The target is a thioesterase from Pseudomonadota.

Target sequence: MLFERKKLIRFHHCDPAGIVFYPQYLVLCNELVEDWFDEGLGVNFFKLHSEMHHGVPMRHLEADFLAPSVHGDELTFTLGVDRLGGSSMRLAISAEKDGKVRFKALQTVVWADLEGTPRAVQIDDEWRERFSRYLIAQKD

Starting minibinder: GVEAMVDAVQALVEAAEGGRVEIDFDKLPAGPRLSAHEILIELDKFSGRLRQQGLSPPEIRRKVREEAERILERERALS

Predicted structure:
């Protein structure tokens, strides 16, 4: 399945001309991932970091800036798991309005133990099942 | 180092004109409090504010480098 959220482009996302600062797409992606964990996977970032001592630091980013967005636009953001590895996963994120994609990204994140120096750990069966619910396609 | 982070900010700014960017965070500096991704976002926002103020690209690059050095020095002090 895909995780989906509507995100309103607000004044603070924009330059004085009312056009979204492209860096704000990355901030919106971070918010989407947090919402995905909380509302999609059932474990918010506070519990993940503070109680489980785990996190999903980003290892790699590929981003395409396809069209501008403006103050007042309501973008549909979608997130799916493009690839699920042993200790990492690649998230496919897109933002669209009226059937036109404005931004898309592939974010490779690492399942990491955060006690001490962050280190990658194997995704256990429970979390593998959670992430697998959002697996997009079998292209391999 | 710092220069790699500055290059990553520049690549992101250039891609924002309607292009594509790839960033390998394993090659970028990080600290105990802030990940390389978090530092990149802060520097990218900083760069954007300087652009709104009308600074030239060489001036923006210099100030972004200085800000990156300042952030990373604070991070090293926490180690």
């Amino acid at each position: 399945m895909l995780f989906e959220r509507k995100k309103l482009i607000r004044f603070h996302h924009c330059d004085p001309a009312g056009i979204v600062f492209y860096p704000q797409y990355l901030v919106l992606c971070n918010e989407l991932v947090e919402d995905w964990f909380d509302e999609g996977l059932g474990v918010n970032f506070f519990k993940l970091h503070s109680e489980m001592h785990h996190g999903v630091p980003m290892r790699h980013l590929e981003a395409d800036f396809l069209a501008p967005s403006v103050h007042g636009d309501e973008l549909t953001f979608t997130l799916g798991v493009d690839r699920l590895g042993g200790s990492s996963m690649r998230l496919a994120i897109s933002a669209e309005k009226d059937g036109k994609v404005r931004f898309k990204a592939l974010q490779t994140v690492v399942w990491a133990d955060l006690e001490g120096t962050p280190r990658a750990v194997q995704i256990d069966d429970e979390w593998r099942e959670r992430f697998s619910r959002y697996l997009i396609a079998q292209k391999d | 180092g710092v220069e790699a982070m500055v290059d990553a900010v520049q690549a992101l700014v250039e891609a924002a004109e309607g292009g594509r960017v790839e960033i390998d965070f394993d090659k970028l500096p990080a600290g105990p409090r802030l990940s390389a991704h978090e530092i990149l976002i802060e520097l990218d926002k900083f760069s954007g504010r300087l652009r709104q103020q009308g600074l030239s690209p060489p001036e923006i690059r210099r100030k972004v480098r200085e800000e990156a050095e300042r952030i990373l020095e604070r991070e090293r002090a926490l180690s």

All structures and binding effects described here are computed, and none has been measured.

## Candidate 1: I23V and D44E

Binder I23, on the strand, packs against target L61, while D44, on the second helix, rests on target P23. With both substituted, the modelled interaction gets stronger, and this candidate becomes the reference. V23 keeps the backbone hydrogen bonds to target H60 and L61 but gives up the packing. The longer E44 reaches target Y22 and hydrogen-bonds to it, which may account for the gain, though neither substitution is tested alone.

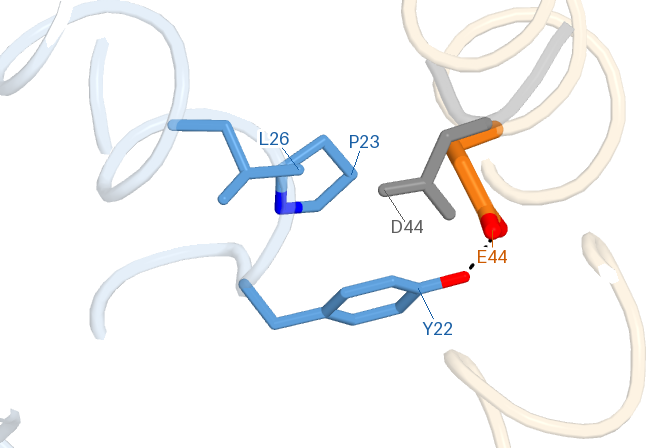
D44E beside target Y22, P23 and L26, with the old side chain gray, the new one orange and target residues blue. Here and below, any dashes link polar atoms that lie close in one sampled model; the text follows the consensus of the predictions, so the two can differ.

## Candidate 2: D24F and E44K

D24 only grazes target R59 and H60, whereas E44 contacts target Y22 and P23. The predicted effect is strongly negative. No reliable binding mode emerges, so the added ring and the charge reversal cannot be told apart as causes.

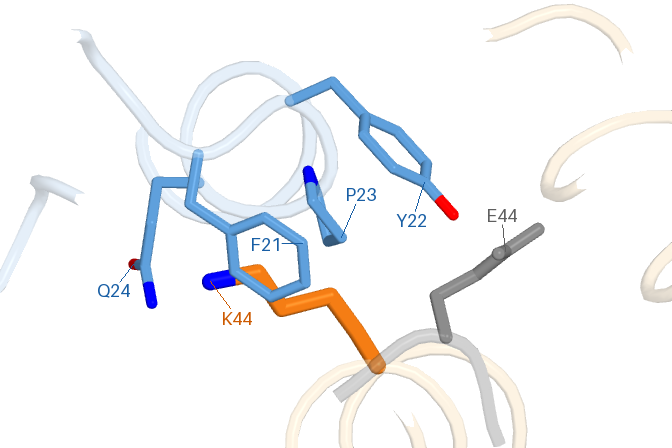
E44K, overlaid on the reference pose, near target F21, Y22, P23 and Q24.

## Candidate 3: A16P and L40F

A16, in a loop, lies against target Y22; L40, on the second helix, has no consistent target contact. The modelled interface improves, and both substitutions carry forward in a new reference. P16 and F40 touch the target only lightly, but binder L12 and V13 shift from target Y22 toward F21, P23 and L26, and E44 loses its hydrogen bond. The benefit may come from reseating the first helix.

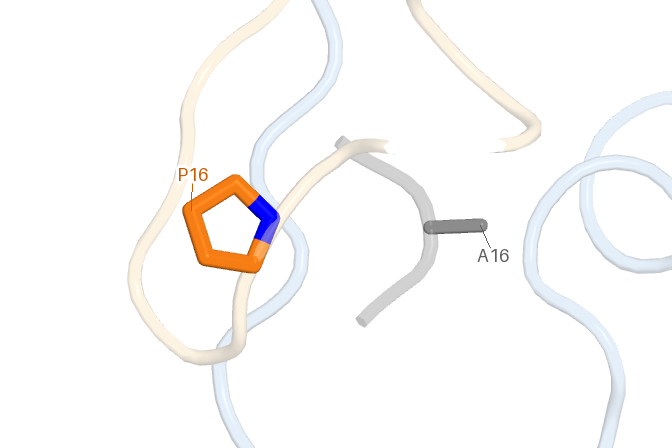
A16P, with the old binder overlaid on the new pose and no target residue close enough to draw.

## Candidate 4: S47R and R51L

Both second-helix residues pack on target F21, and R51 also forms a salt bridge with target D15. Here the modelled interface deteriorates sharply. R47 and L51 still meet F21, but leucine cannot pair with the aspartate, and the new arginine does not take over. The lost bridge is a plausible cause.

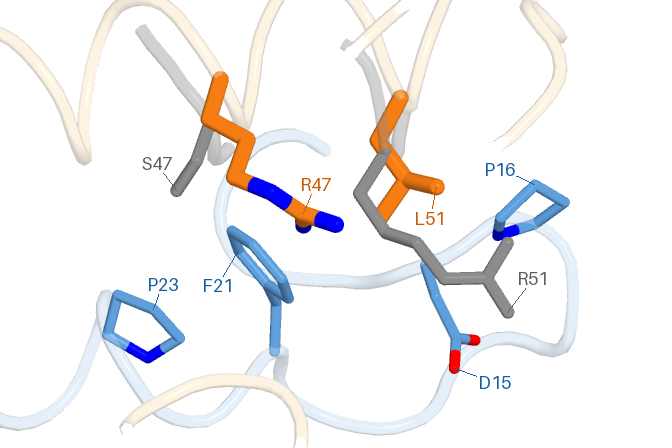
R51L and S47R near target D15, P16, F21 and P23.

## Candidate 5: V21R and D24Y

V21 pairs through its backbone with target A63 and packs on F65; D24 sits at the margin, by target R59 and H60. The pair is predicted to be highly deleterious, leaving no trustworthy pose. Arginine may suit the nonpolar site poorly, but this is also another failure with an aromatic residue at 24.

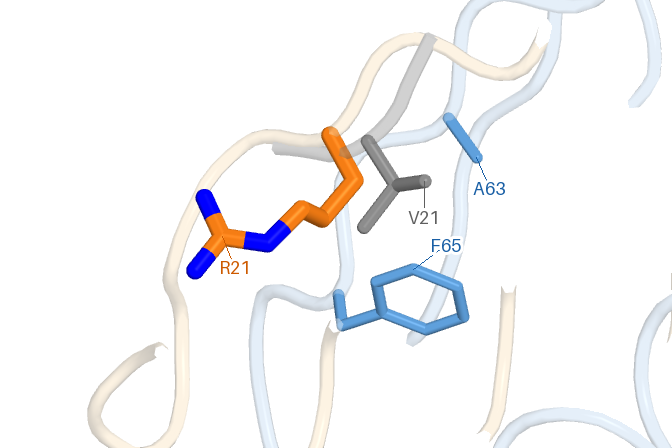
V21R near target A63 and F65.

## Candidate 6: G48N and R51S

G48 brushes target F21 and Q24, one helical turn from R51 and its bridge to target D15. The modelled interaction gets much weaker. N48 packs on F21 and Q24, but S51 loses D15, and binder I41, K45 and Q52 lose their packing. The missing bridge, or a side chain where glycine allowed close approach, may unseat this helix.

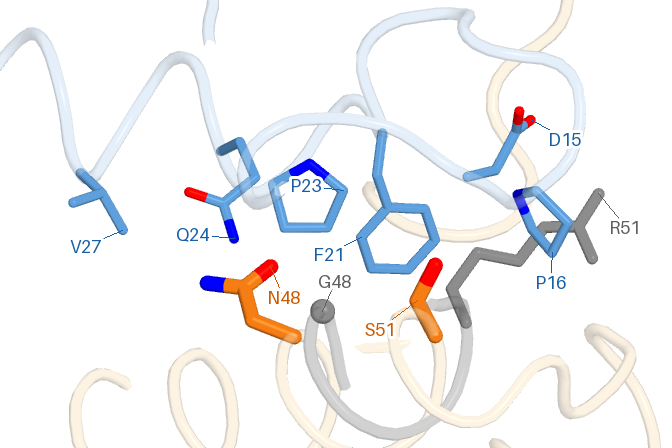
R51S and G48N among target D15, P16, F21, P23, Q24 and V27.

## Candidate 7: E17M and S47E

Loop residue E17 skims target Y22 and F65 through P68, and S47 rests on target F21. The predicted effect is negative. Although M17 packs on target L66, A67 and P68, E47 makes no stable contact and binder R51 parts from target D15. The new carboxylate might compete for that arginine.

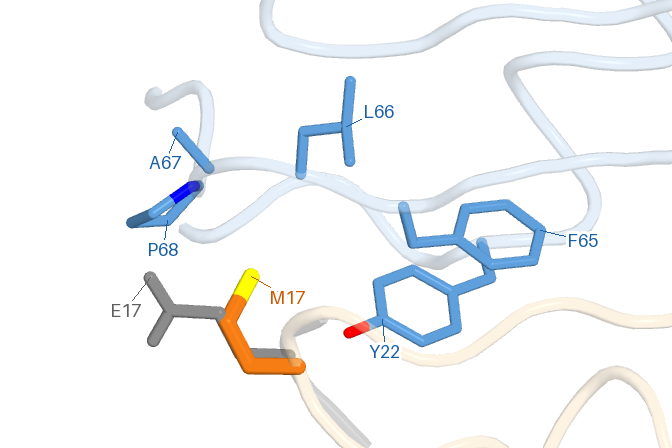
E17M near target Y22, F65, L66, A67 and P68.

## Candidate 8: R20V and R51W

Both arginines form salt bridges, R20 with target E62 and D64, and R51 with target D15. Replacing them makes the modelled interaction weaker. V20 and W51 still lie against these acidic residues, suggesting that packing is a poor substitute for complementary charge.

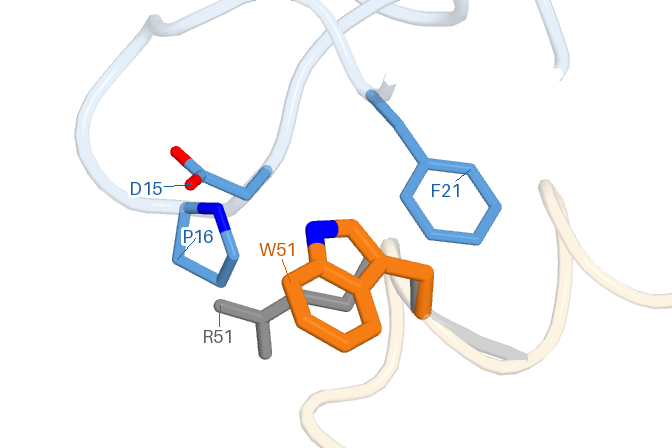
R51W beside target D15, P16 and F21.

## Candidate 9: L12R and E22L

L12, on the first helix, fills a nonpolar patch of target P23, L26 and F65. E22 sits close to the like-charged target E62. The modelled interface deteriorates badly. L22 removes that charge clash, but R12 leaves the patch for target Y22, and binder A15 loses target F65. The cost of placing a charge at 12 probably dominates.

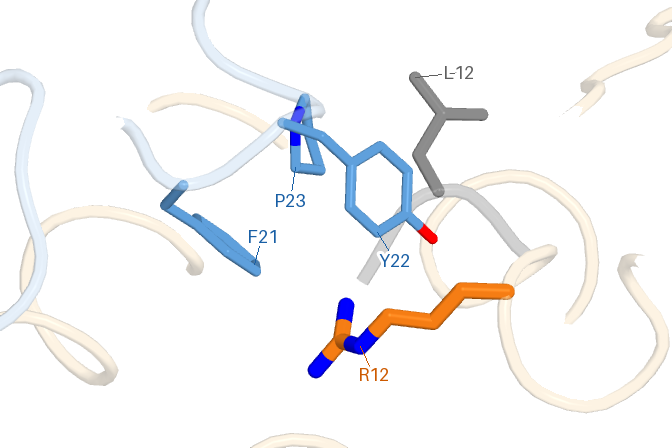
L12R near target F21, Y22 and P23, with the old binder overlaid on the new pose.

## Candidate 10: D26W and E44M

Loop residue D26 forms a salt bridge with target R59, and E44 packs on target P23. Together the substitutions are predicted to be neutral, so the reference stays. W26 packs against R59, while M44 keeps P23 and adds a backbone hydrogen bond with target Q24. These contacts may offset the lost bridge.

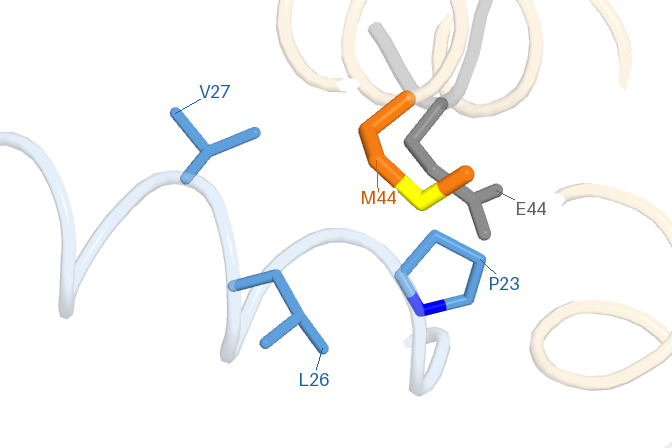
E44M near target P23, L26 and V27.

## Candidate 11: E22H and Q52F

E22 lies against target E62, and Q52, on the second helix, against target F11. The modelled interaction is essentially unchanged, and neither substitution is kept. H22 relieves the like-charge pairing and F52 extends to target H12, but binder V23 loses its hydrogen bond to target H60. Both positions seem tolerant, unless opposing effects cancel.

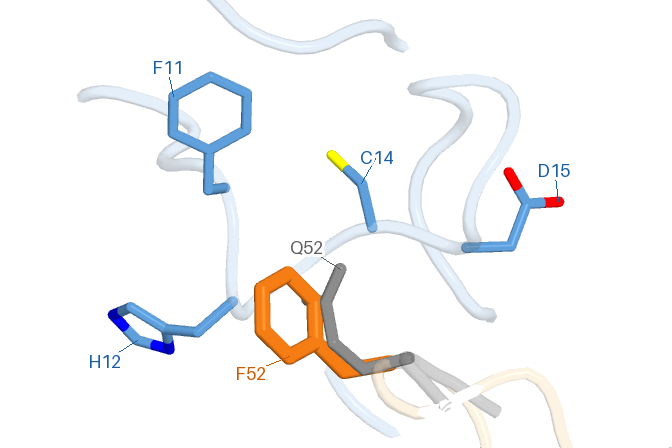
Q52F near target F11, H12, C14 and D15.

## Candidate 12: L12K and K45F

L12 contacts target P23, L26 and F65, while K45 lies across target V27. The predicted effect is severely negative, with no dependable placement of the binder. As with arginine, a charge at 12 is the likely problem, though F45 may contribute.

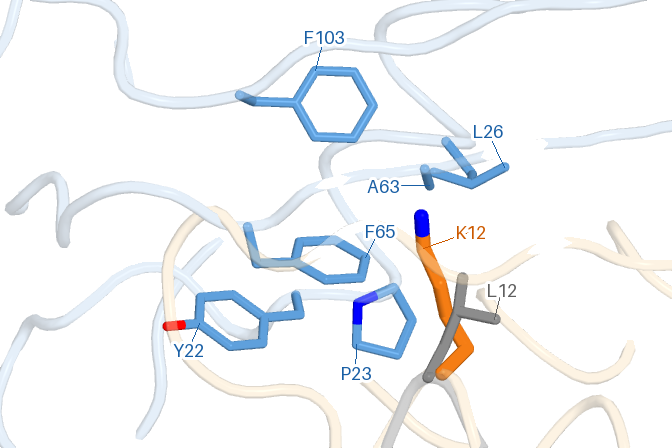
L12K, overlaid on the reference pose, among target Y22, P23, L26, A63, F65 and F103.

## Candidate 13: A15G and D26E

A15 tucks against target Y22 and F65, and D26 pairs with target R59. This combination is predicted to be deleterious. E26 preserves the salt bridge, but G15 loses most of its contact, and binder G18 loses its backbone hydrogen bond to F65. Glycine probably loosens the loop leading into the strand.

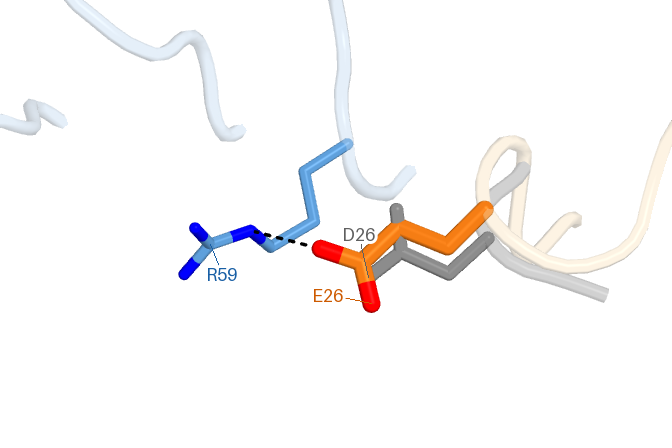
D26E beside target R59.

## Candidate 14: D26F and R51Y

D26 and R51 form salt bridges with target R59 and D15, respectively. With aromatic residues at both, the modelled interaction gets far weaker. Each ring packs on the former partner, but neither bridge survives. Since W26 was tolerated alongside M44, suspicion falls more on position 51.

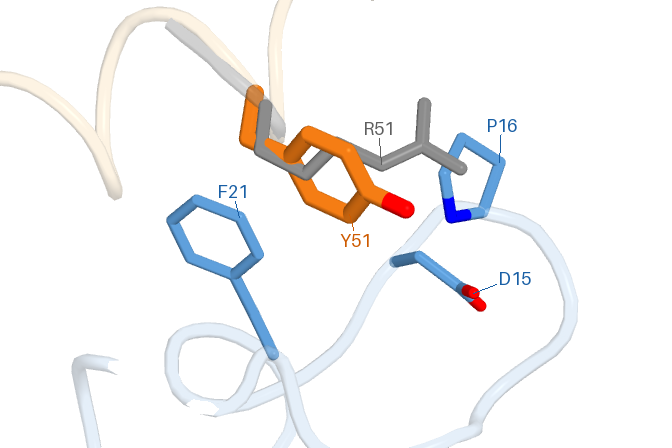
R51Y near target D15, P16 and F21.

## Candidate 15: E17S and R51Y

E17 makes glancing contacts around target F65, while R51 engages target D15 and F21. The modelled interface deteriorates, though less than with candidate 14, hinting that D26F added to that loss. S17 hardly reaches the target, and Y51 again packs without a salt bridge, the defect shared by every replacement of R51.

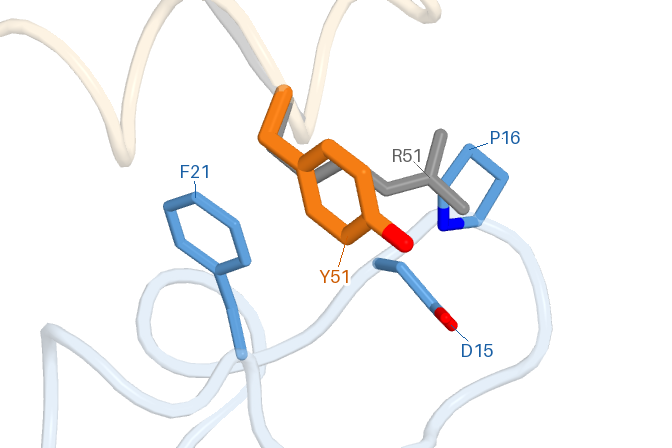
R51Y alongside target D15, P16 and F21.

## Candidate 16: E22H and V23N

E22 adjoins target E62; V23 hydrogen-bonds through its backbone to target H60 and L61 and packs on L61. The pair is predicted to be strongly deleterious, and no convincing complex forms. H22 was tolerated in candidate 11, which points toward N23, a polar residue ill suited to both strand geometry and a leucine neighbour.

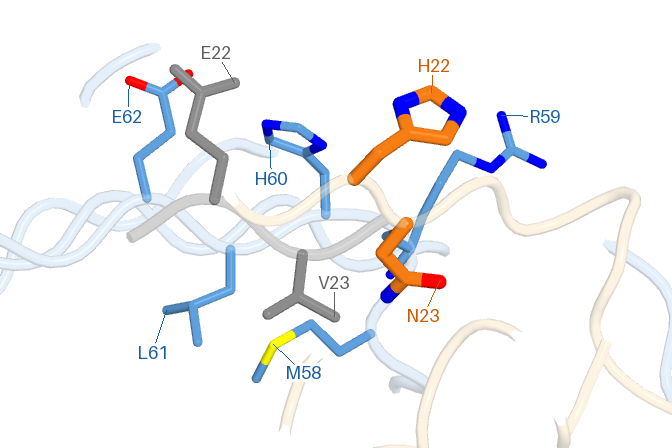
V23N and E22H, overlaid on the reference pose, along target M58 through E62.

## Candidate 17: L12I and F25K

L12 occupies the patch around target L26. F25, just past the strand, covers target M58 through L61 and hydrogen-bonds to the R59 backbone. The predicted effect is large and negative, and the pose becomes uncertain. Isoleucine is a conservative change, so the likelier cause is lysine, which brings a positive charge to a largely nonpolar site beside R59.

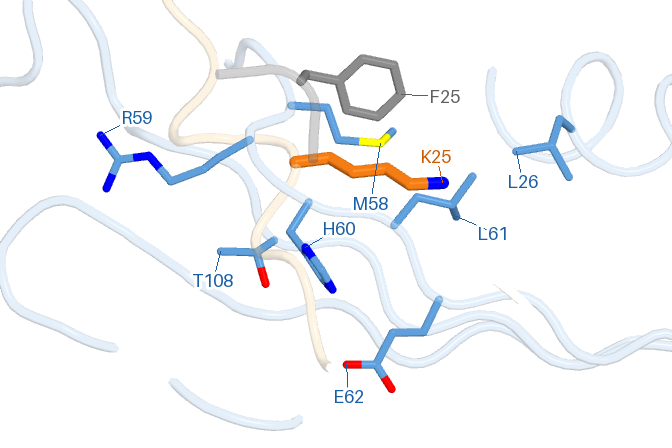
F25K, overlaid on the reference pose, near target L26, M58 through E62, and T108.

## Candidate 18: L12V and F25L

L12 packs on target P23, L26 and F65, and F25 on target M58 through L61. The modelled interaction gets stronger, making this the reference. V12 keeps its partners and adds target Y22; L25 gives up only L61. Binder E22 and H37 gain hydrogen bonds to target H60 and N30, respectively, while V23 loses its bond to H60. Smaller hydrophobic side chains may let the binder settle closer, although their separate contributions are unknown.

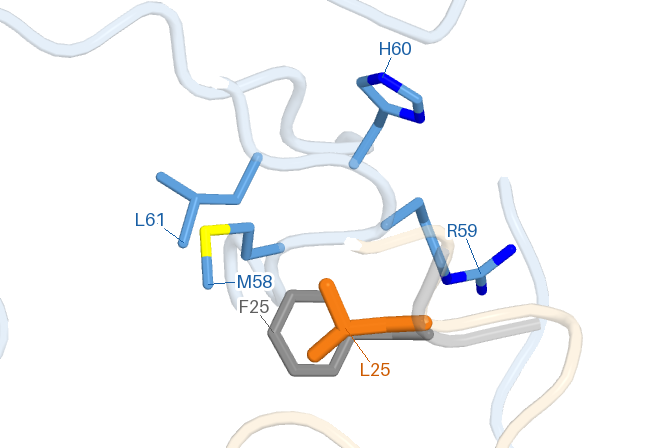
F25L against target M58, R59, H60 and L61.

## What the predictions favor

Candidate 18 is the best design overall, with a confidently modelled interface and much stronger predicted binding than the start. It carries L12V, A16P, I23V, F25L, L40F and D44E.

Final sequence: GVEAMVDAVQAVVEAPEGGRVEVDLDKLPAGPRLSAHEIFIELEKFSGRLRQQGLSPPEIRRKVREEAERILERERALS

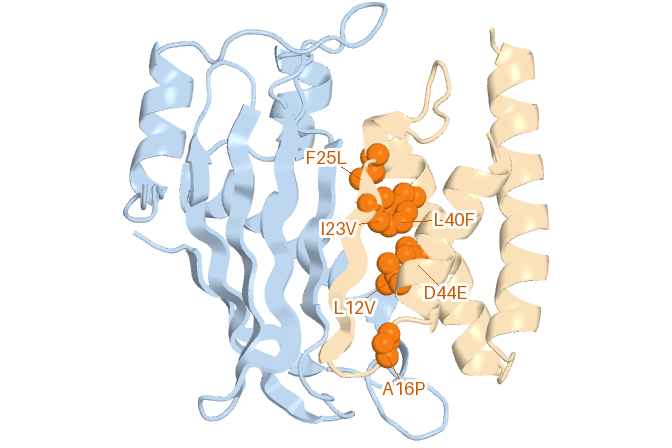
The final complex, with the target pale blue, the binder pale orange and side chains that differ from the start as orange spheres.

The predictions favor a binder strand paired along the target's R59 to F65 edge, with backbone hydrogen bonds from G18, G19, V21, V23 and L25. Modest hydrophobic side chains at binder 12, 15, 21, 23 and 25 cover target Y22, P23, L26, M58, L61 and F65, supported by F40, I41 and E44 on the second helix.

Around this core, the models favor complementary charges, most consistently binder R51 against target D15. R20 pairs with target E62 and D64, and D26 with target R59, though that last bridge appears replaceable. Binder positions 22 and 52 show some latitude.

Because substitutions came in pairs, the cautions are inferences: avoid charge at binder 12, 21 or 25, asparagine at 23, glycine at 15, aromatic residues at 24, and trading R51's salt bridge for packing alone.